# Fitting a two-helix minibinder to a bacterial transcriptional repressor

An arginine sits in a loop of our target, a bacterial transcriptional repressor, just after a methionine and a glutamate. Positive charge, nonpolar surface and negative charge thus come within three residues. What should a binder offer in return?

Target: MKKGQTDNSLDIFIEACKKNGLKVTPQRVEIYKELIKLNDHPSATEIYQRIKKKFPHISFDTVNRTLQKLVETGIARLVEDYEDIKRYDGIMERHHHFHCLKCHRIIDVYDKRLEEINIPPVLANQFTVVDTKIVFAGICDQCKK

Starting binder, 63 residues: NKQKKRYKEFIKRNIKRIIRLIKIMKKVRKKDPGKPEGKKVLKFLKRKIKQNETQIIIAKAFL

Nothing here comes from an assay: every structure and every effect on binding is a model's prediction.

That arginine is target Arg94, and the binder's first helix runs past it. The second helix lays Ile58 against target Ile12, Ala16, Ile75 and Met92, and both helices reach target Val130. Each step alters the working design, the best so far, and is judged against it. All changes are on the binder.

## Step 1: phenylalanine 10 to tryptophan, leucine 21 to phenylalanine, threonine 54 to tyrosine

Would you expect three larger side chains to loosen the binder's hold?

Prediction: Yes, it loosens, and we keep the starting design.

Binder Phe10 rests on the target's Arg94 loop, Leu21 grazes target Val130, and Thr54 hydrogen-bonds to target Asn20 and the Thr73 backbone. The variant cannot be placed reliably, so crowding is only a guess.

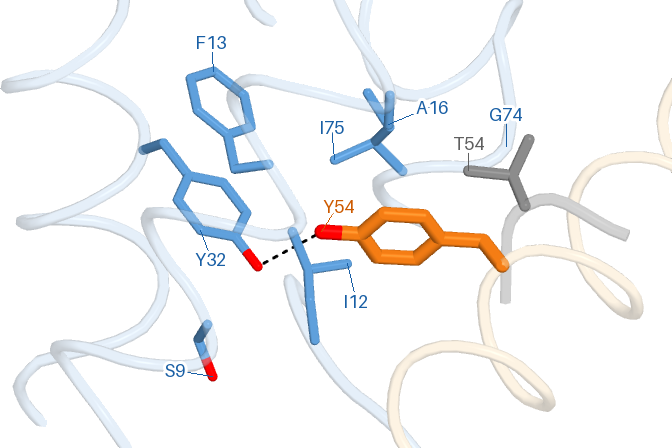
Threonine 54 to tyrosine, old side chain gray and new orange, with target Ala16, Gly74 and Ile75 in blue. Throughout, dashed lines are the polar contacts of just the one model drawn; the discussion ignores those that don't recur across predictions.

## Step 2: arginine 6 to methionine, arginine 17 to lysine, isoleucine 58 to glutamate

Does the binder bind better with these changes?

Prediction: No, far worse, so we discard them.

No dependable pose emerges. Methionine cannot keep Arg6's salt bridge to target Glu93, and lysine leaves position 17 positive, like nearby target Arg94. Glutamate at 58 would bury a charge among nonpolar side chains, which is usually costly.

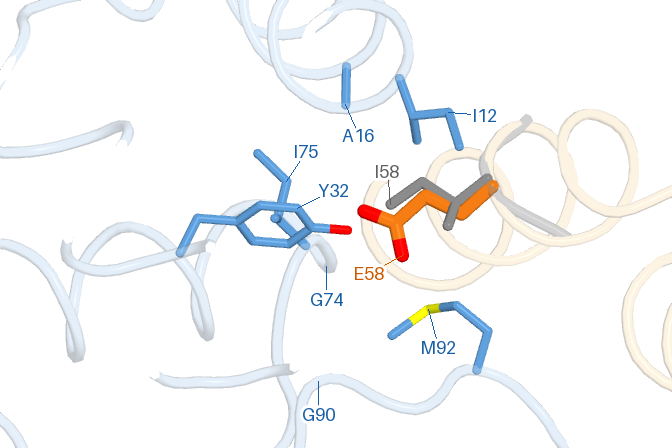
Isoleucine 58 to glutamate, overlaid on the earlier pose, with target Ile12, Ile75 and Met92.

## Step 3: tyrosine 7 to phenylalanine, leucine 45 to proline

Can you tell me whether binding gets worse or better with this pair?

Prediction: Much worse, most likely. Neither stays.

Binder Tyr7, against target Met92 and Glu93, gives up only a hydroxyl. Proline replaces a leucine touching target Val130 and, lacking a backbone hydrogen-bond donor, may disrupt the second helix. The pose is too uncertain to check.

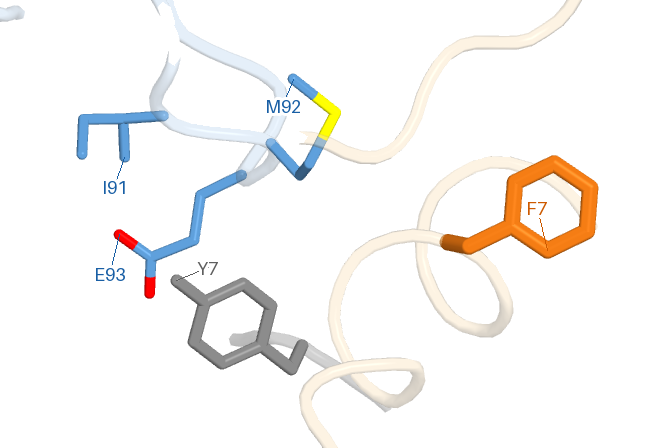
Tyrosine 7 to phenylalanine, overlaid on the earlier pose, with target Met92 and Glu93.

## Step 4: arginine 17 to glutamate, isoleucine 58 to threonine

Will the target be bound less tightly after these changes?

Prediction: Yes, less tightly. The starting design stands.

Glutamate at 17 could attract target Arg94, but threonine puts a smaller, polar side chain on the nonpolar patch under Ile58. Perhaps that loss outweighs any gain, though we have no trustworthy pose.

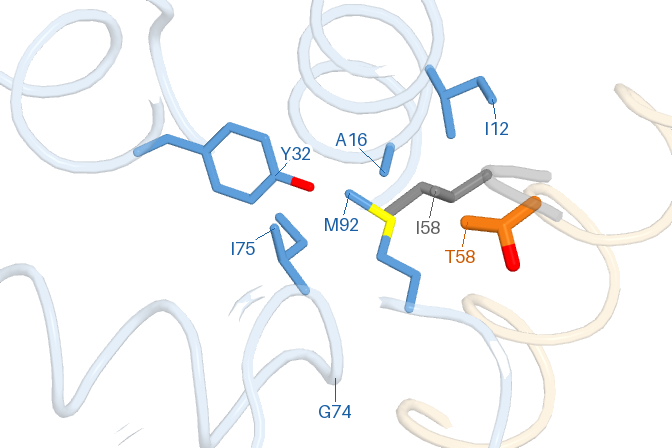
Isoleucine 58 to threonine, with target Ile12, Ala16, Ile75 and Met92.

## Step 5: phenylalanine 44 to tyrosine, isoleucine 57 to leucine

Would you expect these second-helix changes to loosen the hold?

Prediction: No, the hold is about the same, and we adopt neither.

Tyr44 stays on target Val130 and adds a hydrogen bond to Asp131, while Leu57 adds target Ala16 to Glu15 and Lys19. Binder Arg6 loses its packing against target Glu93, possibly cancelling the gains.

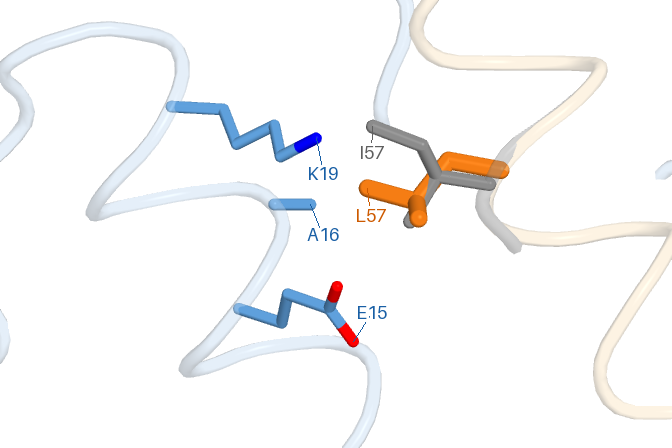
Isoleucine 57 to leucine, with target Glu15, Ala16 and Lys19.

## Step 6: leucine 45 to glutamate, isoleucine 58 to valine

Does the binder bind better with Glu45 and Val58?

Prediction: No, far worse. Both are dropped.

Glutamate would bring charge to nonpolar target Val130, and valine offers one carbon fewer to the patch around target Ile75. Either could hurt, and the variant has no reliable pose to tell us which.

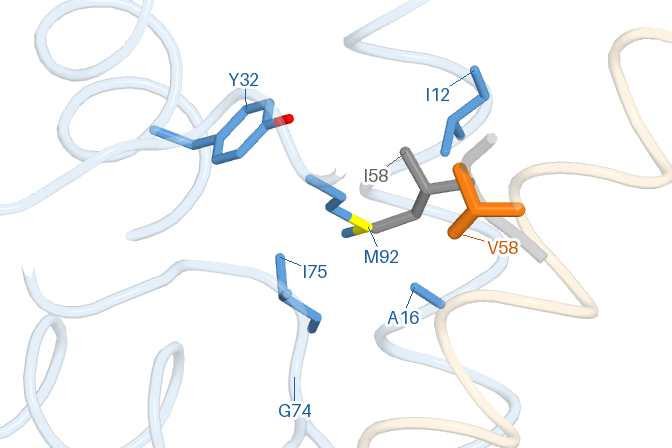
Isoleucine 58 to valine, with target Ile12, Ala16, Ile75 and Met92.

## Step 7: arginine 6 to lysine, isoleucine 24 to tyrosine, lysines 48 and 50 to isoleucine

Can you tell me whether this variant binds worse or better?

Prediction: Worse, most likely, so we leave it.

Binder positions 6 and 48 lose salt bridges to target Glu93 and Asp131, respectively. Tyr24 keeps target Thr128 but loses Val130, and position 50 moves from target Asn20 to Thr73. A new bridge from binder Arg17 to Asp131 apparently cannot compensate.

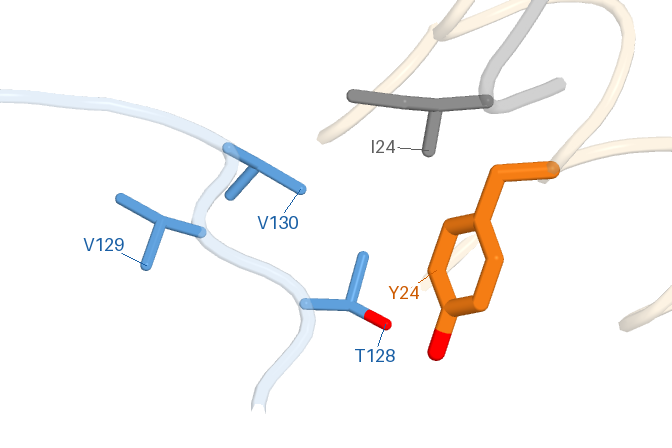
Isoleucine 24 to tyrosine, with target Thr128, Val129 and Val130.

## Step 8: tyrosine 7 to arginine, alanine 59 to leucine

Will the target be bound less tightly with Arg7 and Leu59?

Prediction: No, more tightly. This becomes the working design.

Tyr7's contacts with target Met92 and Glu93 vanish, and neither new residue touches the target steadily. The binder shifts, bringing Phe10 against target Lys112, Glu115 and Glu116, while Arg6 leaves target Glu93 and Tyr110. Contacts at the changed positions do not explain the gain.

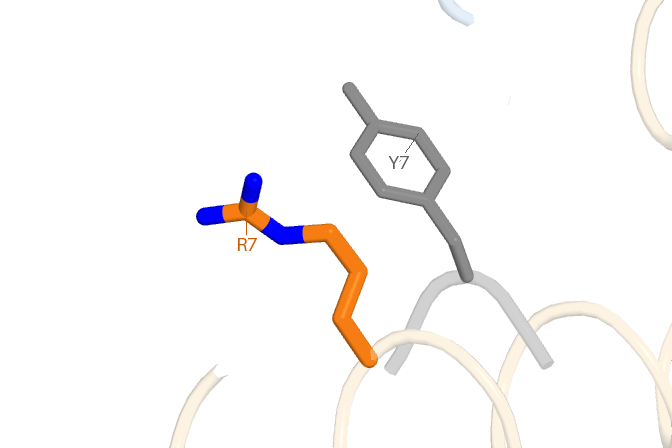
Tyrosine 7 to arginine, the old binder overlaid on the new pose, with no target residue near enough to draw.

## Step 9: phenylalanine 10 to aspartate, asparagine 14 to tyrosine, isoleucine 24 to tryptophan, phenylalanine 62 to asparagine

Would you expect these four changes to loosen the hold?

Prediction: Yes, it loosens greatly. None is kept.

Without a credible pose, we reason from the old one. Asp10 would face the like charges of target Glu115 and Glu116, and Asn62 removes a ring from target Ile12 and Met92. Positions 14 and 24, only brushing the target, become much bulkier.

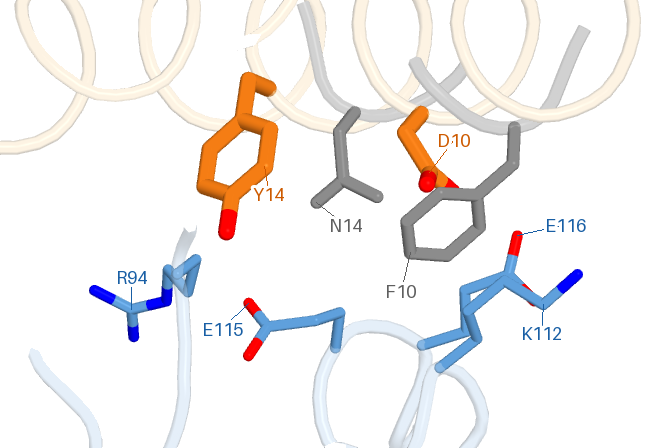
Phenylalanine 10 to aspartate and asparagine 14 to tyrosine, overlaid on the earlier pose, with target Arg94, Glu115 and Glu116.

## Step 10: phenylalanine 10 to serine, arginine 13 to isoleucine

Does the binder bind better with Ser10 and Ile13?

Prediction: Yes, better. Both carry forward.

The binder shifts again. Ser10 nestles against target Glu93 and Arg94, hydrogen-bonding to the latter's backbone. Position 13 trades a salt bridge with target Glu116 for packing against Arg94 and Glu115, and binder Arg6 and Arg7 reach Glu93. Together, the smaller side chains may seat the helix better on this loop.

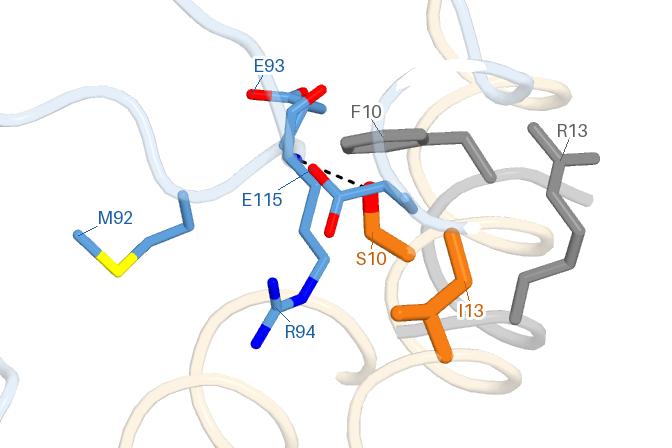
Phenylalanine 10 to serine and arginine 13 to isoleucine, the old binder overlaid on the new pose, with target Glu93, Arg94 and Glu115.

## Step 11: glutamate 9 to arginine, phenylalanine 62 to glutamine

Can you tell me, please, which way binding goes with this pair?

Prediction: Far worse, most likely. We keep neither.

Arg9 removes a like-charge pairing with target Glu116 but scarcely reaches Lys112 and Glu115. Gln62 still meets target Ile12, now with a polar side chain, and adds Glu93. Binder Arg6 and Ser10 lose their packing against Glu93, which may contribute.

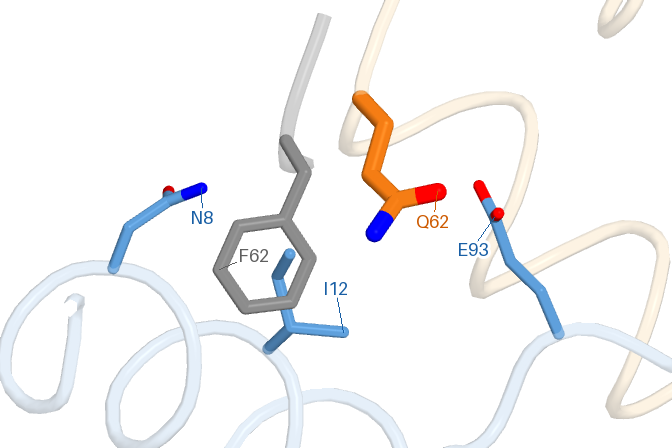
Phenylalanine 62 to glutamine, with target Asn8, Ile12 and Glu93.

## Step 12: leucine 45 to isoleucine, lysine 50 to arginine, isoleucine 57 to phenylalanine

Will the target be bound less tightly after these second-helix changes?

Prediction: No, more tightly. All three join the working design.

Phe57 spans target Glu15, Ala16 and Lys19, where isoleucine in this pose reaches only Lys19. Arg50 turns a glancing contact with target Asn20 into a hydrogen bond. Either gain might outweigh Ile45's fainter touch on target Val130.

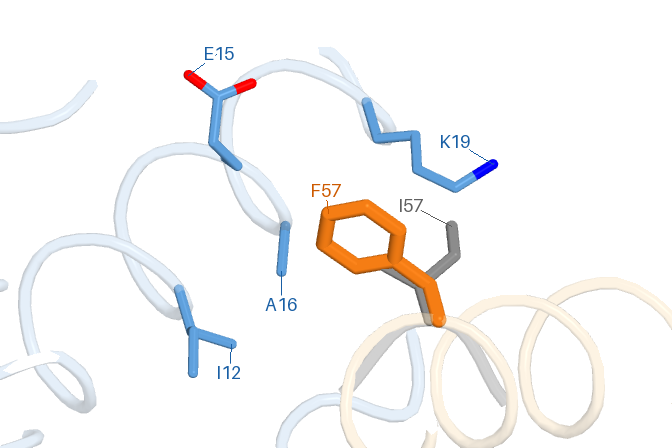
Isoleucine 57 to phenylalanine, with target Glu15, Ala16 and Lys19.

## Step 13: serine 10 to tryptophan, arginine 20 to tyrosine, alanine 61 to tyrosine

Would you expect three new aromatic residues to loosen the hold?

Prediction: Yes, sharply, so we discard them.

Tyr20 preserves the hydrogen bond to target Val129's backbone, and Tyr61 stays on target Ile12. Trp10 loses serine's bond to the Arg94 backbone, while binder Arg6 and Arg7 slip off target Glu93. The added bulk may displace the first helix.

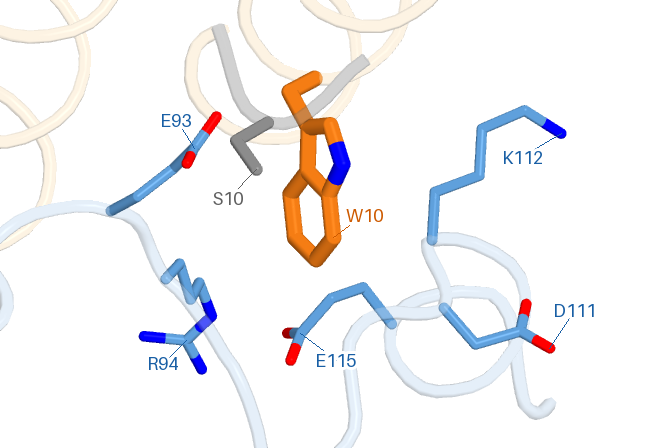
Serine 10 to tryptophan, with target Glu93, Arg94, Lys112 and Glu115.

## Step 14: arginine 50 to serine, threonine 54 to histidine

Does the binder bind better with Ser50 and His54?

Prediction: No, much worse. The working design stands.

Ser50 loses the hydrogen bond to target Asn20. His54 retains threonine's hydrogen-bond partners but not its packing against target Thr73, Gly74 and Ile75. Close fit may therefore matter, though we cannot separate the two losses.

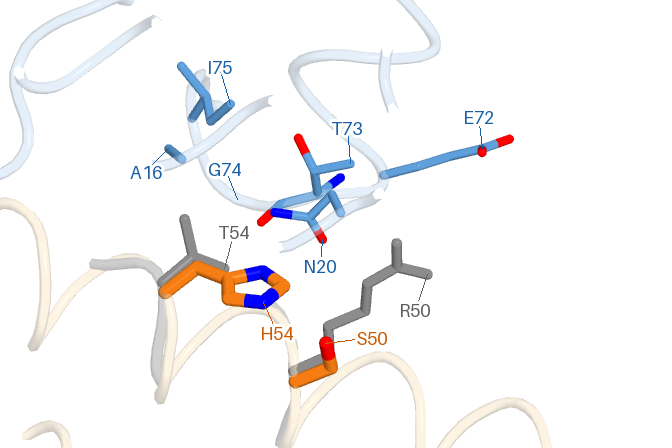
Threonine 54 to histidine and arginine 50 to serine, with target Asn20, Thr73, Gly74 and Ile75.

## Step 15: arginine 6 to leucine, isoleucine 24 to leucine

Can you tell me whether two leucines make binding worse or better?

Prediction: Most likely neither, and we leave them out.

Leu6 lies against target Glu93 and Tyr110 as arginine does, suggesting that charge is dispensable here in this pose. Leu24 keeps target Val130 but loses Thr128, while binder Ile45 settles onto Val130.

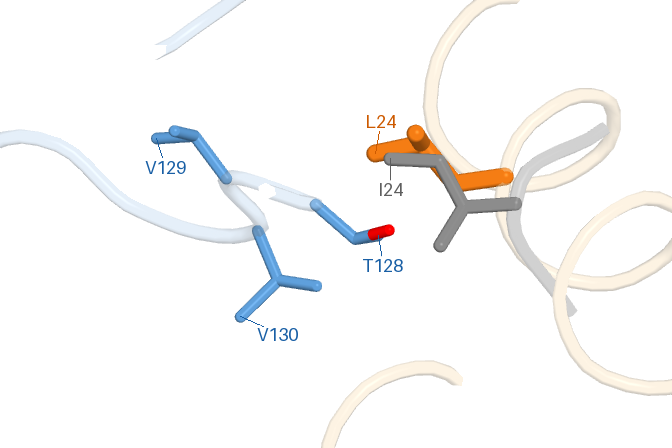
Isoleucine 24 to leucine, with target Thr128, Val129 and Val130.

## Step 16: arginine 20 to alanine, phenylalanine 44 to isoleucine

Will the target be bound less tightly with Ala20 and Ile44?

Prediction: No, about equally tightly. Neither carries forward.

Arg20's bond to the backbone of target Val129 disappears, as does Phe44's packing against target Val130 and Asp131. Binder Lys48 now leans on those last two residues, perhaps making up the difference.

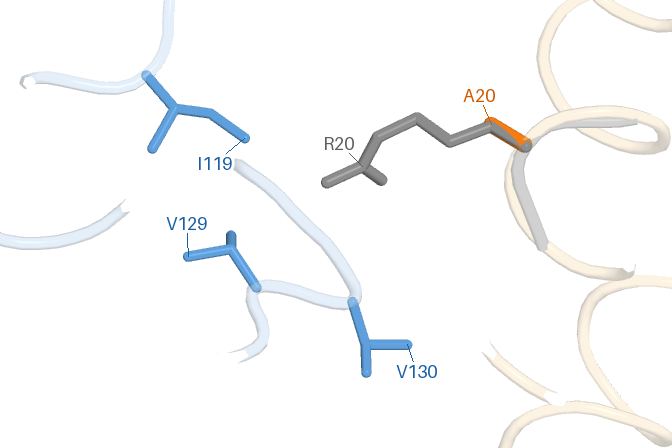
Arginine 20 to alanine, with target Ile119, Val129 and Val130.

## Step 17: lysine 16 to arginine, arginine 17 to aspartate, isoleucine 24 to glutamate, phenylalanine 62 to leucine

Would you expect this combination to loosen the hold?

Prediction: No, it tightens it. We keep all four.

Asp17 replaces a repulsion from target Arg94 with a salt bridge. Arg16 hydrogen-bonds to target Glu115's backbone, though its charge sits near Arg94. Glu24 retains target Thr128, Leu62 retains target Ile12, and binder Leu21 and Ile45 take up target Val130 as position 24 leaves it. The charge reversal is a plausible contributor, but is never tested alone.

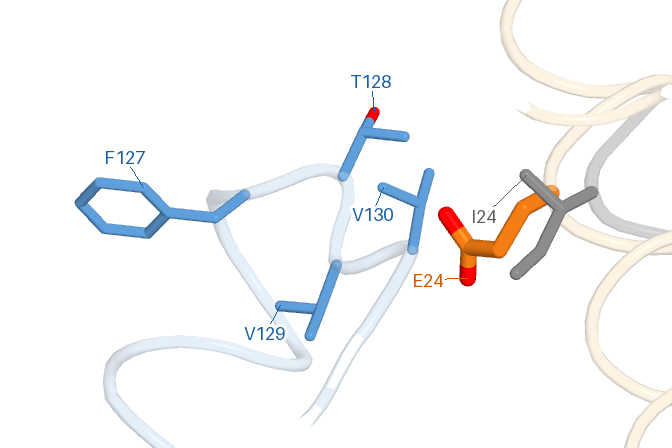
Isoleucine 24 to glutamate, with target Phe127, Thr128 and Val130.

## Step 18: valine 41 to leucine, asparagine 52 to tyrosine

Does the binder bind better with Leu41 and Tyr52?

Prediction: No, far worse. Both are dropped.

Position 41 makes no lasting target contact either way. Where Asn52 skims target Arg94, Tyr52 hydrogen-bonds to target Asp131 and the Val130 backbone. Binder Arg6 and Ser10 lose their packing against target Glu93, so the new bonds may come at the first helix's expense.

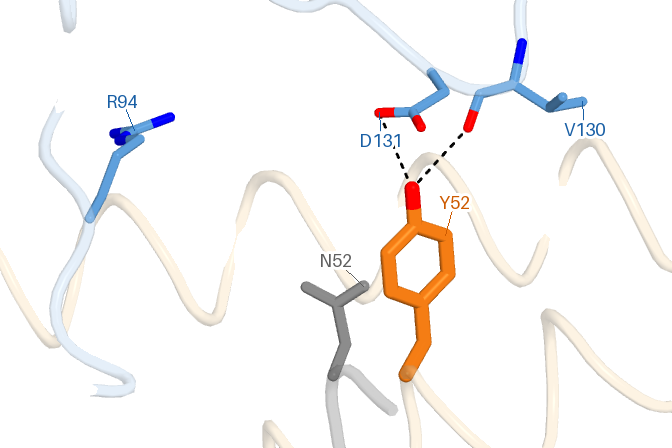
Asparagine 52 to tyrosine, with target Arg94, Val130 and Asp131.

## Step 19: asparagine 1 to serine, valine 41 to leucine, leucine 42 to isoleucine

Can you tell me whether binding gets worse or better with this variant?

Prediction: Most likely neither. The working design stays.

Positions 1 and 42 still lack steady target contacts, and Leu41 merely grazes target Thr128 and Val130. Since Leu41 is tolerated here, Tyr52 is the likelier cause of step 18's result.

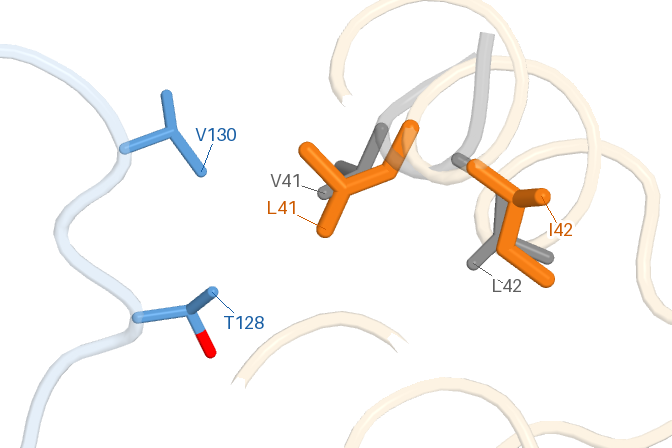
Valine 41 to leucine and leucine 42 to isoleucine, with target Thr128 and Val130.

## What does this target want from a binder?

The best design combines steps 8, 10, 12 and 17. It is predicted to bind far better than the start, with a confidently modelled interface.

Final binder: NKQKKRRKESIKINIRDIIRLIKEMKKVRKKDPGKPEGKKVLKFIKRKIRQNETQIFILKALL

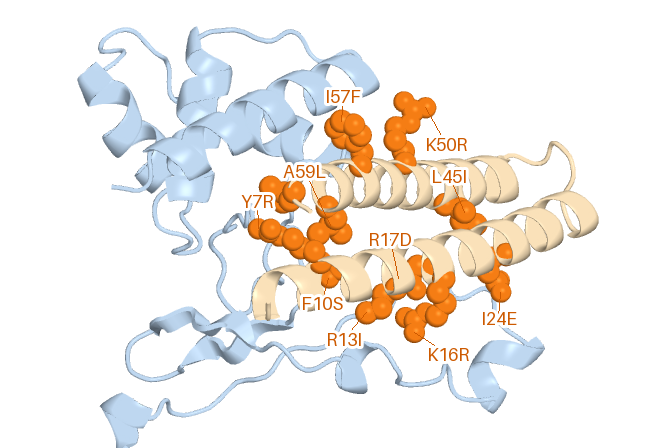
The final complex, target pale blue and binder pale orange, with side chains that differ from the start as orange spheres.

On the second helix, the predictions favor Ile58 against target Ile12, Ala16, Ile75 and Met92, and compact, hydrogen-bonding Thr54 beside target Asn20 and Thr73. Every variant replacing either fares worse, though always alongside other changes. Around them, the favored design has an aromatic ring at 57, nonpolar residues at 45 and 62, and Gln51 bonding to the target's backbone.

On the first helix, the predictions favor residues that complement target Arg94: small and polar at 10, nonpolar at 13 and acidic at 17. Binder positions 6, 20, 24 and 44 appear more forgiving.

They disfavor variants with charge at 45 or 58, proline within the second helix, polar residues at 62, or new rings at 10, 52 or 54. Above all, they favor new contacts that leave the rest of the interface well seated.